Designing a minibinder against CTCF

The target is the transcriptional repressor CTCF from Culex pipiens.

Target sequence: MNNISYDCEQCDATFKVEKNLRNHIKFKHLNMRKIQCSQCEFATITKTRLVNHVRSIHSKERPFHCPFCNFNANTNTGYFIHFRRHKSSGEAKEYHIRCGYCQETFLKDAVFEKHILQEHPERAIKV

Starting binder sequence: SSEDEEVIEYVDKYLYEPARKFDNGDFDAVLEAMYEIVKKAPDKEIAVLYLLGNFAGNNERLKSFVQRNAKKMAEMDKEEFAEVLQEFNNIYYE

Predicted complex (target, then binder):
Amino acid sequence: MNNISYDCEQCDATFKVEKNLRNHIKFKHLNMRKIQCSQCEFATITKTRLVNHVRSIHSKERPFHCPFCNFNANTNTGYFIHFRRHKSSGEAKEYHIRCGYCQETFLKDAVFEKHILQEHPERAIKV
Amino acid sequence: SSEDEEVIEYVDKYLYEPARKFDNGDFDAVLEAMYEIVKKAPDKEIAVLYLLGNFAGNNERLKSFVQRNAKKMAEMDKEEFAEVLQEFNNIYYE
């Protein structure tokens, strides 16, 4: 097999994998739709990352509540890191999120985010 | 714990540049930035969990991938780290 380098024709970037070159061209040079934060210059290609950014940087709301202690988080990633300590200790068998607005519990981040949109629309982050 | 929060704050401080490069599809630049973040972190496993967890978002396949690989990525050299990150990227950009 040849030692293949995939070079961008529009800038100095090079790649060992053709798919990486295709993604680079798509998002860097073709400006595939990025979602702009309305409150600063941050932009991203996924709704989830934009919501996490707004909660972390612009909002004081902490909707991820732990059912085992008083810990609250503004993002799913920060909450997961906290919650894994309860799993490691054996106190928890499954990942759980308690909603900070109504105290219902959820097993998946996506289901919880949908719940906020549907049941707490005034708290939802609109993108 | 306060130790986890220290790592989260450290990663958040440096997250902007890899995030910008990631959204542009700049794999080699992302690799350089992420590897340096992880290698300098107070807790490398927590740094991988938080750093890649931010890009995984609520995608269950990516979240599971990060959880399975974080411990070993914390101990990997750059070339090994790059291989795992490439697999993450392949799933992310599907």
């Amino acid at each position: 097999m040849n030692n293949i380098s995939y070079d961008c024709e529009q800038c100095d970037a090079t790649f060992k994998v053709e798919k990486n070159l295709r993604n680079h061209i798509k998002f860097k040079h073709l400006n595939m739709r990025k979602i702009q934060c309305s409150q600063c210059e941050f932009a991203t290609i996924t709704k989830t990352r934009l919501v996490n950014h707004v909660r972390s940087i612009h909002s004081k709301e902490r909707p991820f509540h732990c059912p085992f202690c008083n810990f609250n988080a503004n993002t799913n990633t920060g909450y997961f890191i906290h919650f894994r300590r309860h799993k490691s200790s054996g106190e928890a068998k499954e990942y759980h999120i308690r909603c900070g607005y109504c105290q219902e519990t959820f097993l998946k981040d996506a289901v919880f985010e949908k719940h906020i949109l549907q049941e707490h629309p005034e708290r939802a982050i609109k993108v | 714990s306060s130790e986890d929060e220290e790592v989260i704050e450290y990663v958040d401080k440096y997250l902007y540049e890899p995030a910008r490069k990631f959204d542009n599809g700049d794999f080699d630049a992302v690799l350089e930035a992420m590897y340096e973040i992880v290698k300098k972190a107070p807790d490398k496993e927590i740094a991988v969990l938080y750093l890649l967890g931010n890009f995984a978002g609520n995608n269950e396949r990516l979240k599971s991938f990060v959880q399975r690989n974080a411990k070993k990525m914390a101990e990997m050299d750059k070339e090994e780290f790059a291989e795992v990150l490439q697999e993450f990227n392949n799933i992310y950009y599907e």

All structures described here, and all gains and losses in binding, are computational estimates rather than measurements.

What happens when Asn54→Gln lengthens an amide side chain in the binder's third helix?

Prediction: The modelled interface deteriorates. Asn54 only grazes the target's Arg49, Asn52 and Thr77, whereas glutamine hydrogen bonds to Thr77. The first helix also gains contacts with target Phe42 and Ser56, but binder Ser1, Ile8 and Tyr92 lose theirs with target Arg85, Ile81 and Ile45, respectively. The rearrangement apparently costs more than the new bond provides.

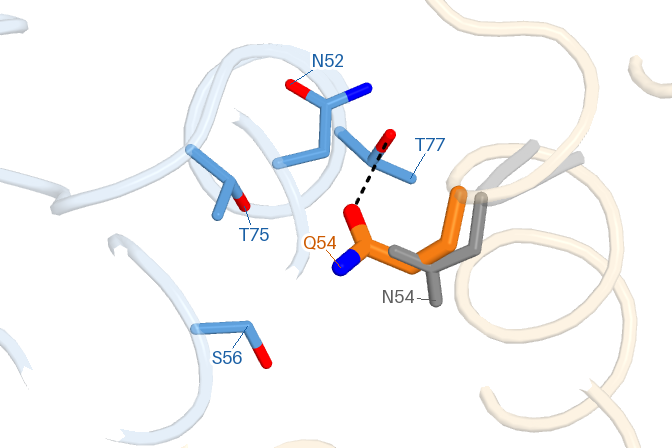
Asn54→Gln, with the old side chain in gray, the new one in orange, and target Asn52, Ser56, Thr75 and Thr77 in blue. The close-ups each come from a single predicted structure, whose polar contacts are dashed; the discussion ignores those that don't recur across predictions.

How does the design respond to Tyr92→Gly, which removes a ring from the binder's fifth helix?

Prediction: The mutation is predicted to impair binding severely. Tyr92 rests against the target's Ile45 and Thr46, and with glycine the binder can no longer be placed reliably. The lost packing probably matters, and glycine's flexibility may also loosen the helix.

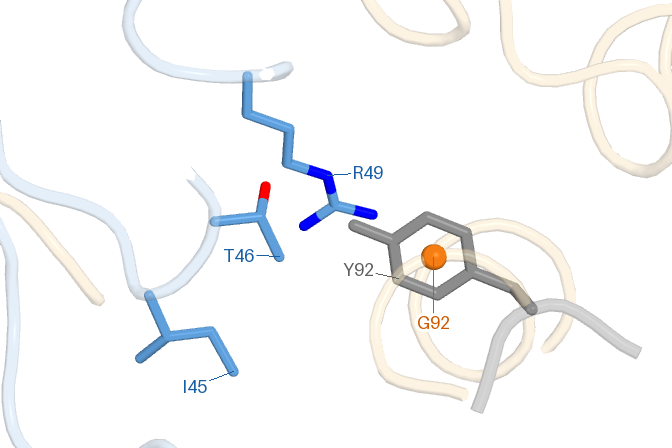
Tyr92→Gly beside target Ile45, Thr46 and Arg49.

In the binder's second helix, what comes of trading a ring for an amide with Phe27→Gln?

Prediction: The modelled interaction gets much weaker. Both side chains lie against target Asn20, but contacts shift elsewhere. The first helix picks up target Phe42 and Ser56, while binder Ser1 and Asp26 lose hydrogen bonds to target Arg85 and His24, and binder Tyr92 leaves target Ile45. The ring may help set how the whole binder sits.

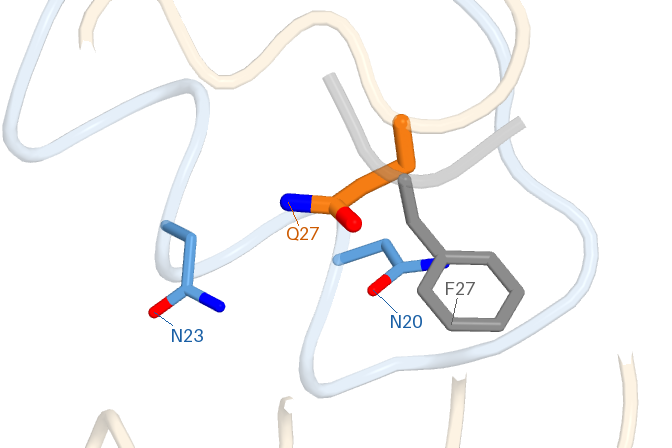
Phe27→Gln with the target's Asn20 and Asn23.

What if Tyr92→Lys puts a long, positively charged side chain in the fifth helix?

Prediction: This is predicted to destabilize the complex greatly. Where tyrosine covers the target's Ile45 and Thr46, lysine leaves the binder without a dependable bound arrangement. Since lysine suits helices well, its shared fate with glycine suggests that the tyrosine side chain itself is important.

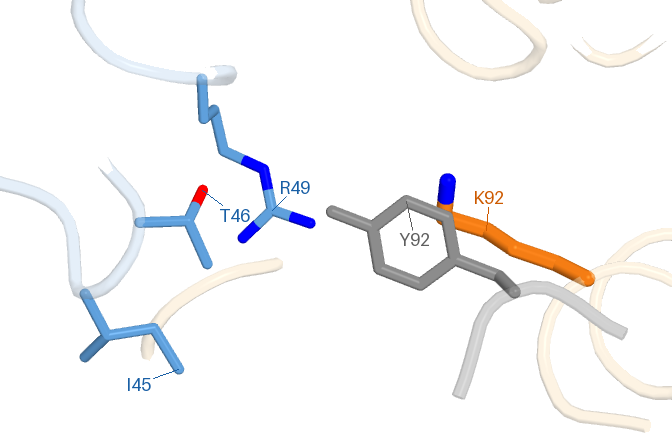
Tyr92→Lys near target Ile45, Thr46 and Arg49.

What does Tyr16→His do by placing a smaller, more polar ring in the binder's first helix?

Prediction: The modelled interface improves. Neither residue keeps a consistent contact with the target, so the contacts do not explain the gain. An indirect effect on the binder's own structure is possible. His16 is carried forward in the working design.

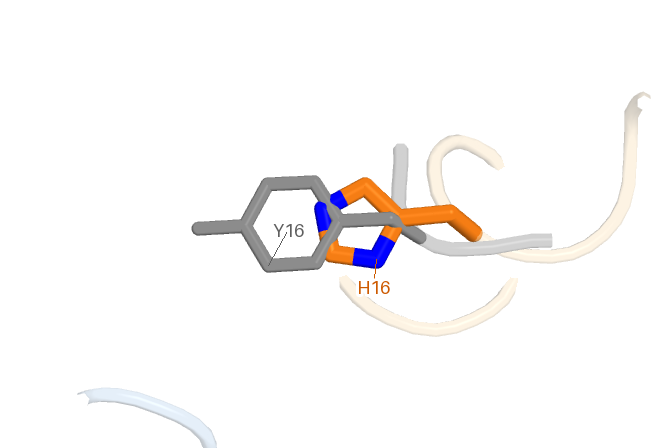
Tyr16→His, with no target residue near enough to be drawn.

How does Ile46→Arg fare, exchanging a branched hydrocarbon in the third helix for a charged side chain?

Prediction: Binding is predicted to be strongly impaired. Ile46 makes a hydrophobic contact with target Ile81, while arginine lies against target Arg85, bringing positive charges together. Binder Glu3 gains a salt bridge to Arg85 and binder Asp4 reaches target His82, but Asp4 leaves Ile81 and binder Ser1 loses its bond to Arg85. Repulsion and poorer coverage of Ile81 are the likely causes.

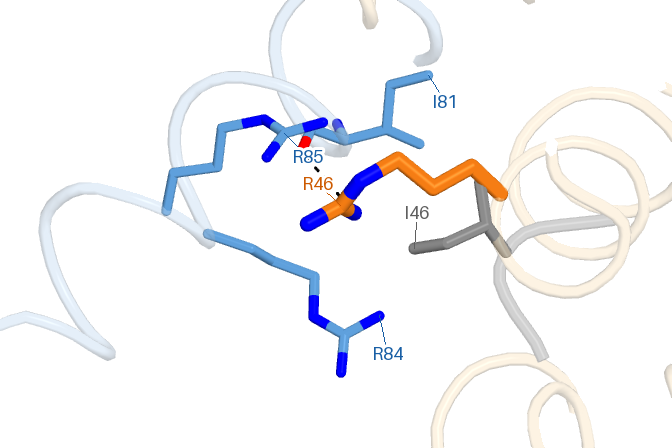
Ile46→Arg alongside target Ile81, Arg84 and Arg85.

What follows when Tyr93→Phe takes a hydroxyl off the binder's fifth helix?

Prediction: The mutation is predicted to improve binding. Either ring nestles against the target's Asn23, Phe27 and Ile45, and the backbone hydrogen bond to target Arg33 remains. Binder Asn90 also gains contact with target Lys19. The hydroxyl has no evident target partner, so this partly hydrophobic site may prefer a ring that is easier to take out of water. The working design now carries Phe93 as well as His16.

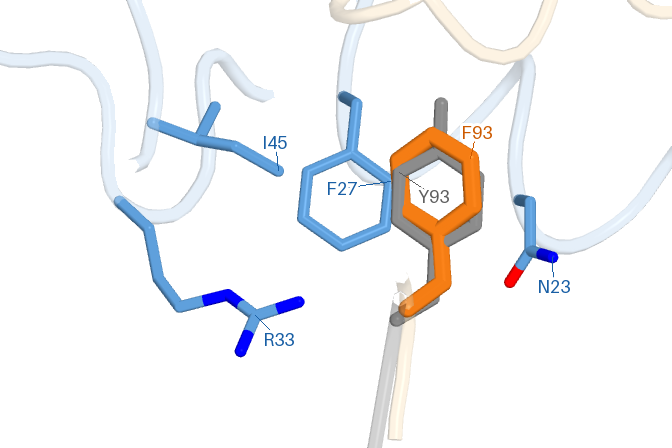
Tyr93→Phe among the target's Asn23, Phe27, Arg33 and Ile45.

What is the effect of Asn24→Glu, which adds a negative charge at the end of the binder's first helix?

Prediction: The modelled interaction gets weaker than in the working design. Asn24 touches target Lys28 and hydrogen bonds to target Lys34. Glutamate forms a salt bridge with Lys28 but gives up Lys34, and the hydrogen bonds from binder Asp26 to target His24 and from the backbone of binder Glu94 to target Arg33 disappear. The salt bridge seems not to repay these losses.

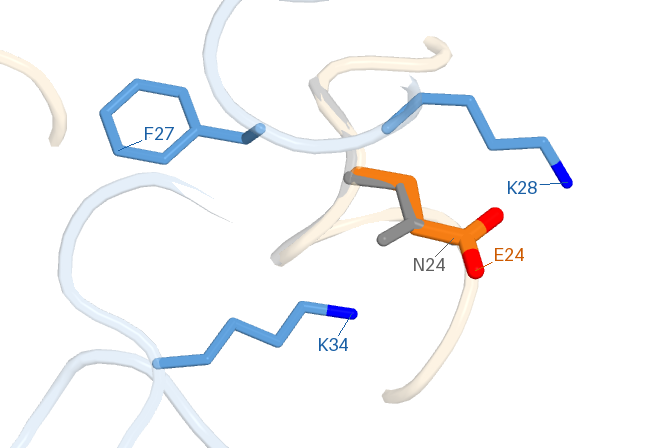
Asn24→Glu with the target's Phe27, Lys28 and Lys34.

Where does Tyr50→Glu lead, with an acid replacing a ring in the third helix?

Prediction: The modelled interface deteriorates sharply. Tyr50 spreads across the target's Thr77, Gly78 and Ile81, and the variant yields no trustworthy placement of the binder. A broad ring can lie close over a glycine and shield a neighbouring isoleucine, a role that a water-loving carboxylate presumably cannot fill.

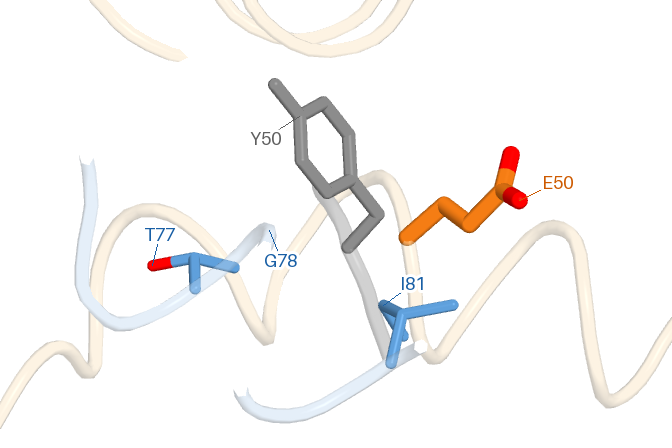
Tyr50→Glu laid onto the earlier design's pose, with target Thr77, Gly78 and Ile81.

What happens if Gln67→Tyr introduces an aromatic ring into the binder's fourth helix?

Prediction: The complex is predicted to be markedly destabilized. Glutamine and tyrosine both lean on target Phe80, and no other contact changes, leaving the large effect unexplained. Placing two rings together evidently does not guarantee a better fit.

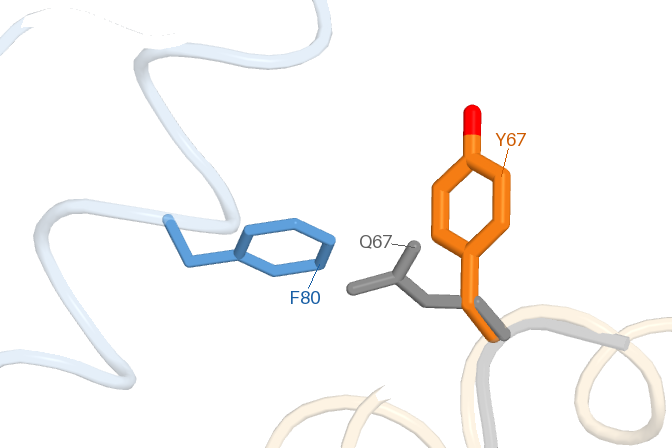
Gln67→Tyr next to target Phe80.

Does it matter if Ile8→Leu moves a side-chain branch in the first helix?

Prediction: It does, and the modelled interaction gets weaker. Both isomers touch target Ile81, so the contacts alone give no reason. With size and hydrophobicity nearly equal, isoleucine's shape may simply fit better.

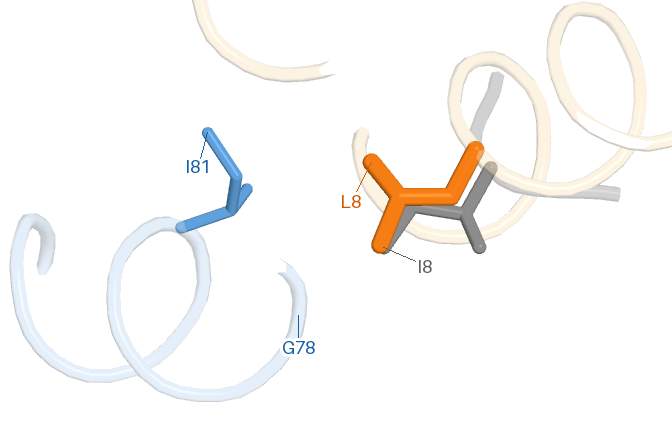
Ile8→Leu beside target Gly78 and Ile81.

What about Phe27→Tyr, which keeps the ring in the binder's second helix and adds a hydroxyl?

Prediction: This is predicted to impair binding greatly. Tyrosine retains target Asn20 and also reaches Asn23, while binder Gln86 and Asn90 make new interactions with target Val17 and Lys19. However, binder Asn24 slips off target Lys28. As with glutamine here, binder Asp26 loses target His24 and binder Tyr92 loses target Ile45, suggesting that both polar replacements disturb a seating that phenylalanine supports.

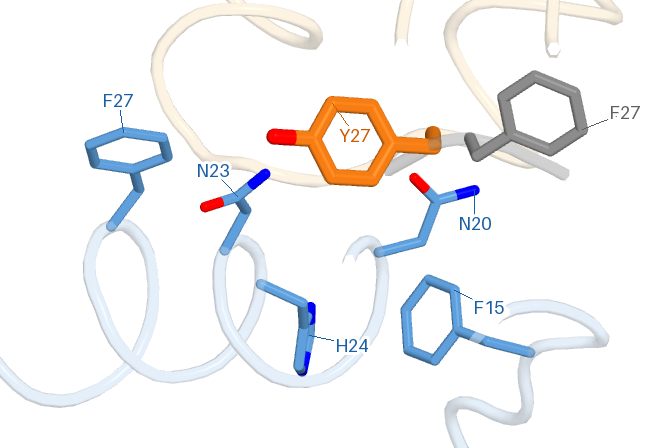
The binder's Phe27→Tyr amid target Phe15, Asn20, Asn23, His24 and Phe27.

How does the same chemical change play out in the third helix, as Phe55→Tyr?

Prediction: The modelled interface deteriorates. Each ring lies against target Arg49, and the contacts show no difference to account for the result. The hydroxyl gains no bond to the target, so it may add polarity without compensation.

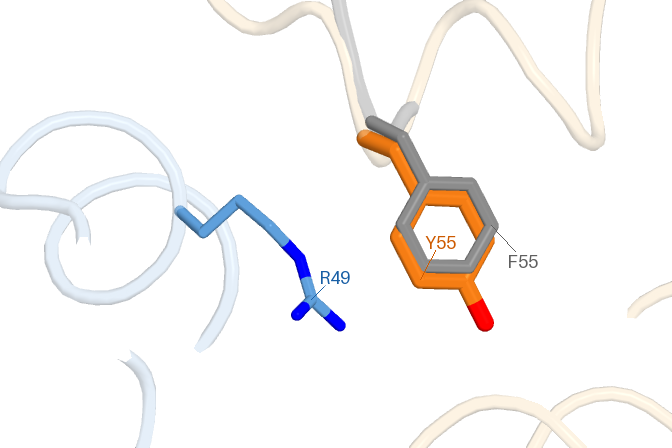
Phe55→Tyr with target Arg49.

What results from Asp4→Thr, which removes a negative charge early in the binder's first helix?

Prediction: The mutation is predicted to destabilize the complex. Aspartate touches target Ile81 and forms a salt bridge with target Arg85. Threonine keeps only the Ile81 contact, and binder Ile46 separates from that same residue. The charge pair probably helps hold this hydrophobic cluster in place.

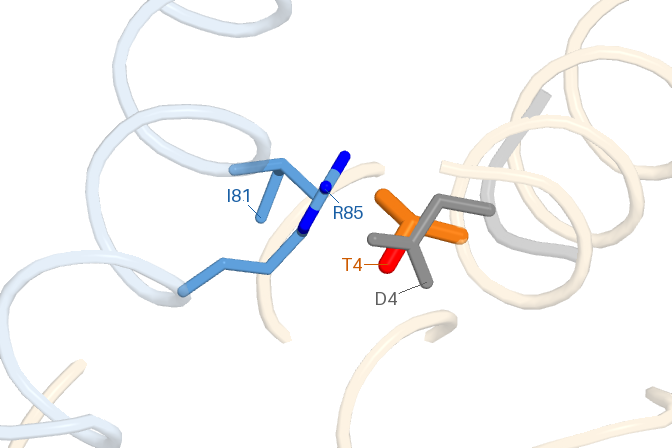
Asp4→Thr near target Ile81 and Arg85.

What changes when Gly57→Ser adds a small side chain to the loop after the third helix?

Prediction: The modelled interaction weakens. The backbone of Gly57 hydrogen bonds to target Asn76, whereas serine loses that bond and rests on target Thr48. Glycine adopts backbone angles that other residues find difficult, which may be what lets this loop reach Asn76.

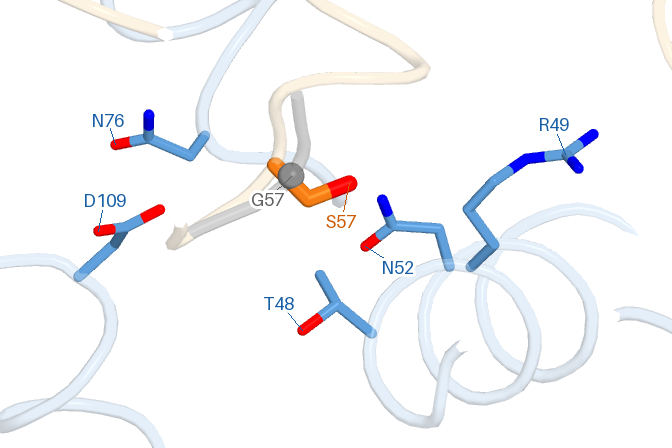
Gly57→Ser with target Thr48, Arg49, Asn52, Asn76 and Asp109.

What does Gly25→Leu bring about by adding hydrophobic bulk between the binder's first and second helices?

Prediction: The modelled interface deteriorates drastically. Gly25 just skims the target's Phe15, Asn20, Asn23, His24 and Phe27, and with leucine the binder's position becomes uncertain. There may be no room for the side chain, or the turn may need glycine's flexibility.

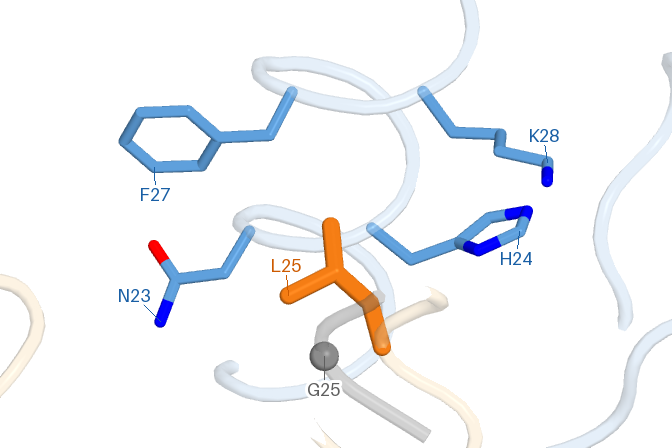
Gly25→Leu facing the target's Asn23, His24, Phe27 and Lys28.

The best design overall carries Tyr16→His and Tyr93→Phe. Together they are predicted to improve binding greatly over the start, and the interface is modelled with confidence.

Final binder sequence: SSEDEEVIEYVDKYLHEPARKFDNGDFDAVLEAMYEIVKKAPDKEIAVLYLLGNFAGNNERLKSFVQRNAKKMAEMDKEEFAEVLQEFNNIYFE

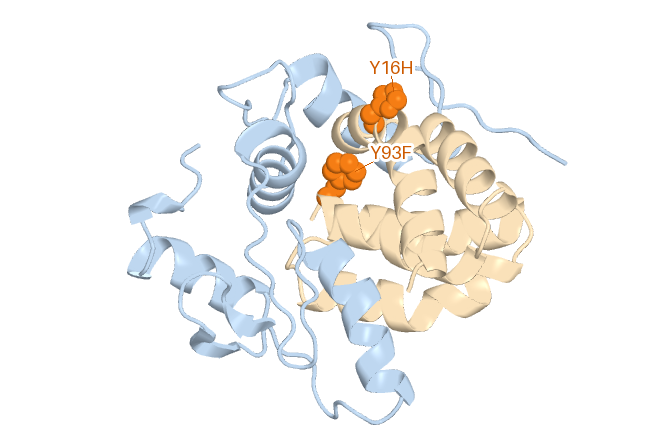
The final complex, with the target in pale blue, the binder in pale orange, and the side chains from Tyr16→His and Tyr93→Phe as orange spheres.

What, then, does this target want from a binder? The predictions favor closely fitted cover for two hydrophobic patches. Around target Ile81, they favor isoleucines at binder positions 8 and 46 and the ring of Tyr50, with the acidic Asp4 paired to target Arg85. Around target Ile45, they favor the binder's aromatic Tyr92 and Phe93, the latter also reaching target Phe27. Phenylalanine is preferred to tyrosine at binder positions 27, 55 and 93, and histidine is preferred at 16 for reasons the contacts do not reveal.

Polar contacts complete the modelled interface: binder Asn24 bonds to target Lys34, Asp26 to target His24, and the Gly57 backbone to target Asn76. Binder Asp23 and Lys63 pair with target Arg49 and Asp109, though no variant tests them. The predictions argue against replacing the binder's loop glycines at 25 and 57, removing its rings at 50 and 92, exchanging Gln67 for tyrosine, or putting positive charge beside target Arg85. They also favor preserving the existing network, since a new local contact repeatedly comes with losses elsewhere.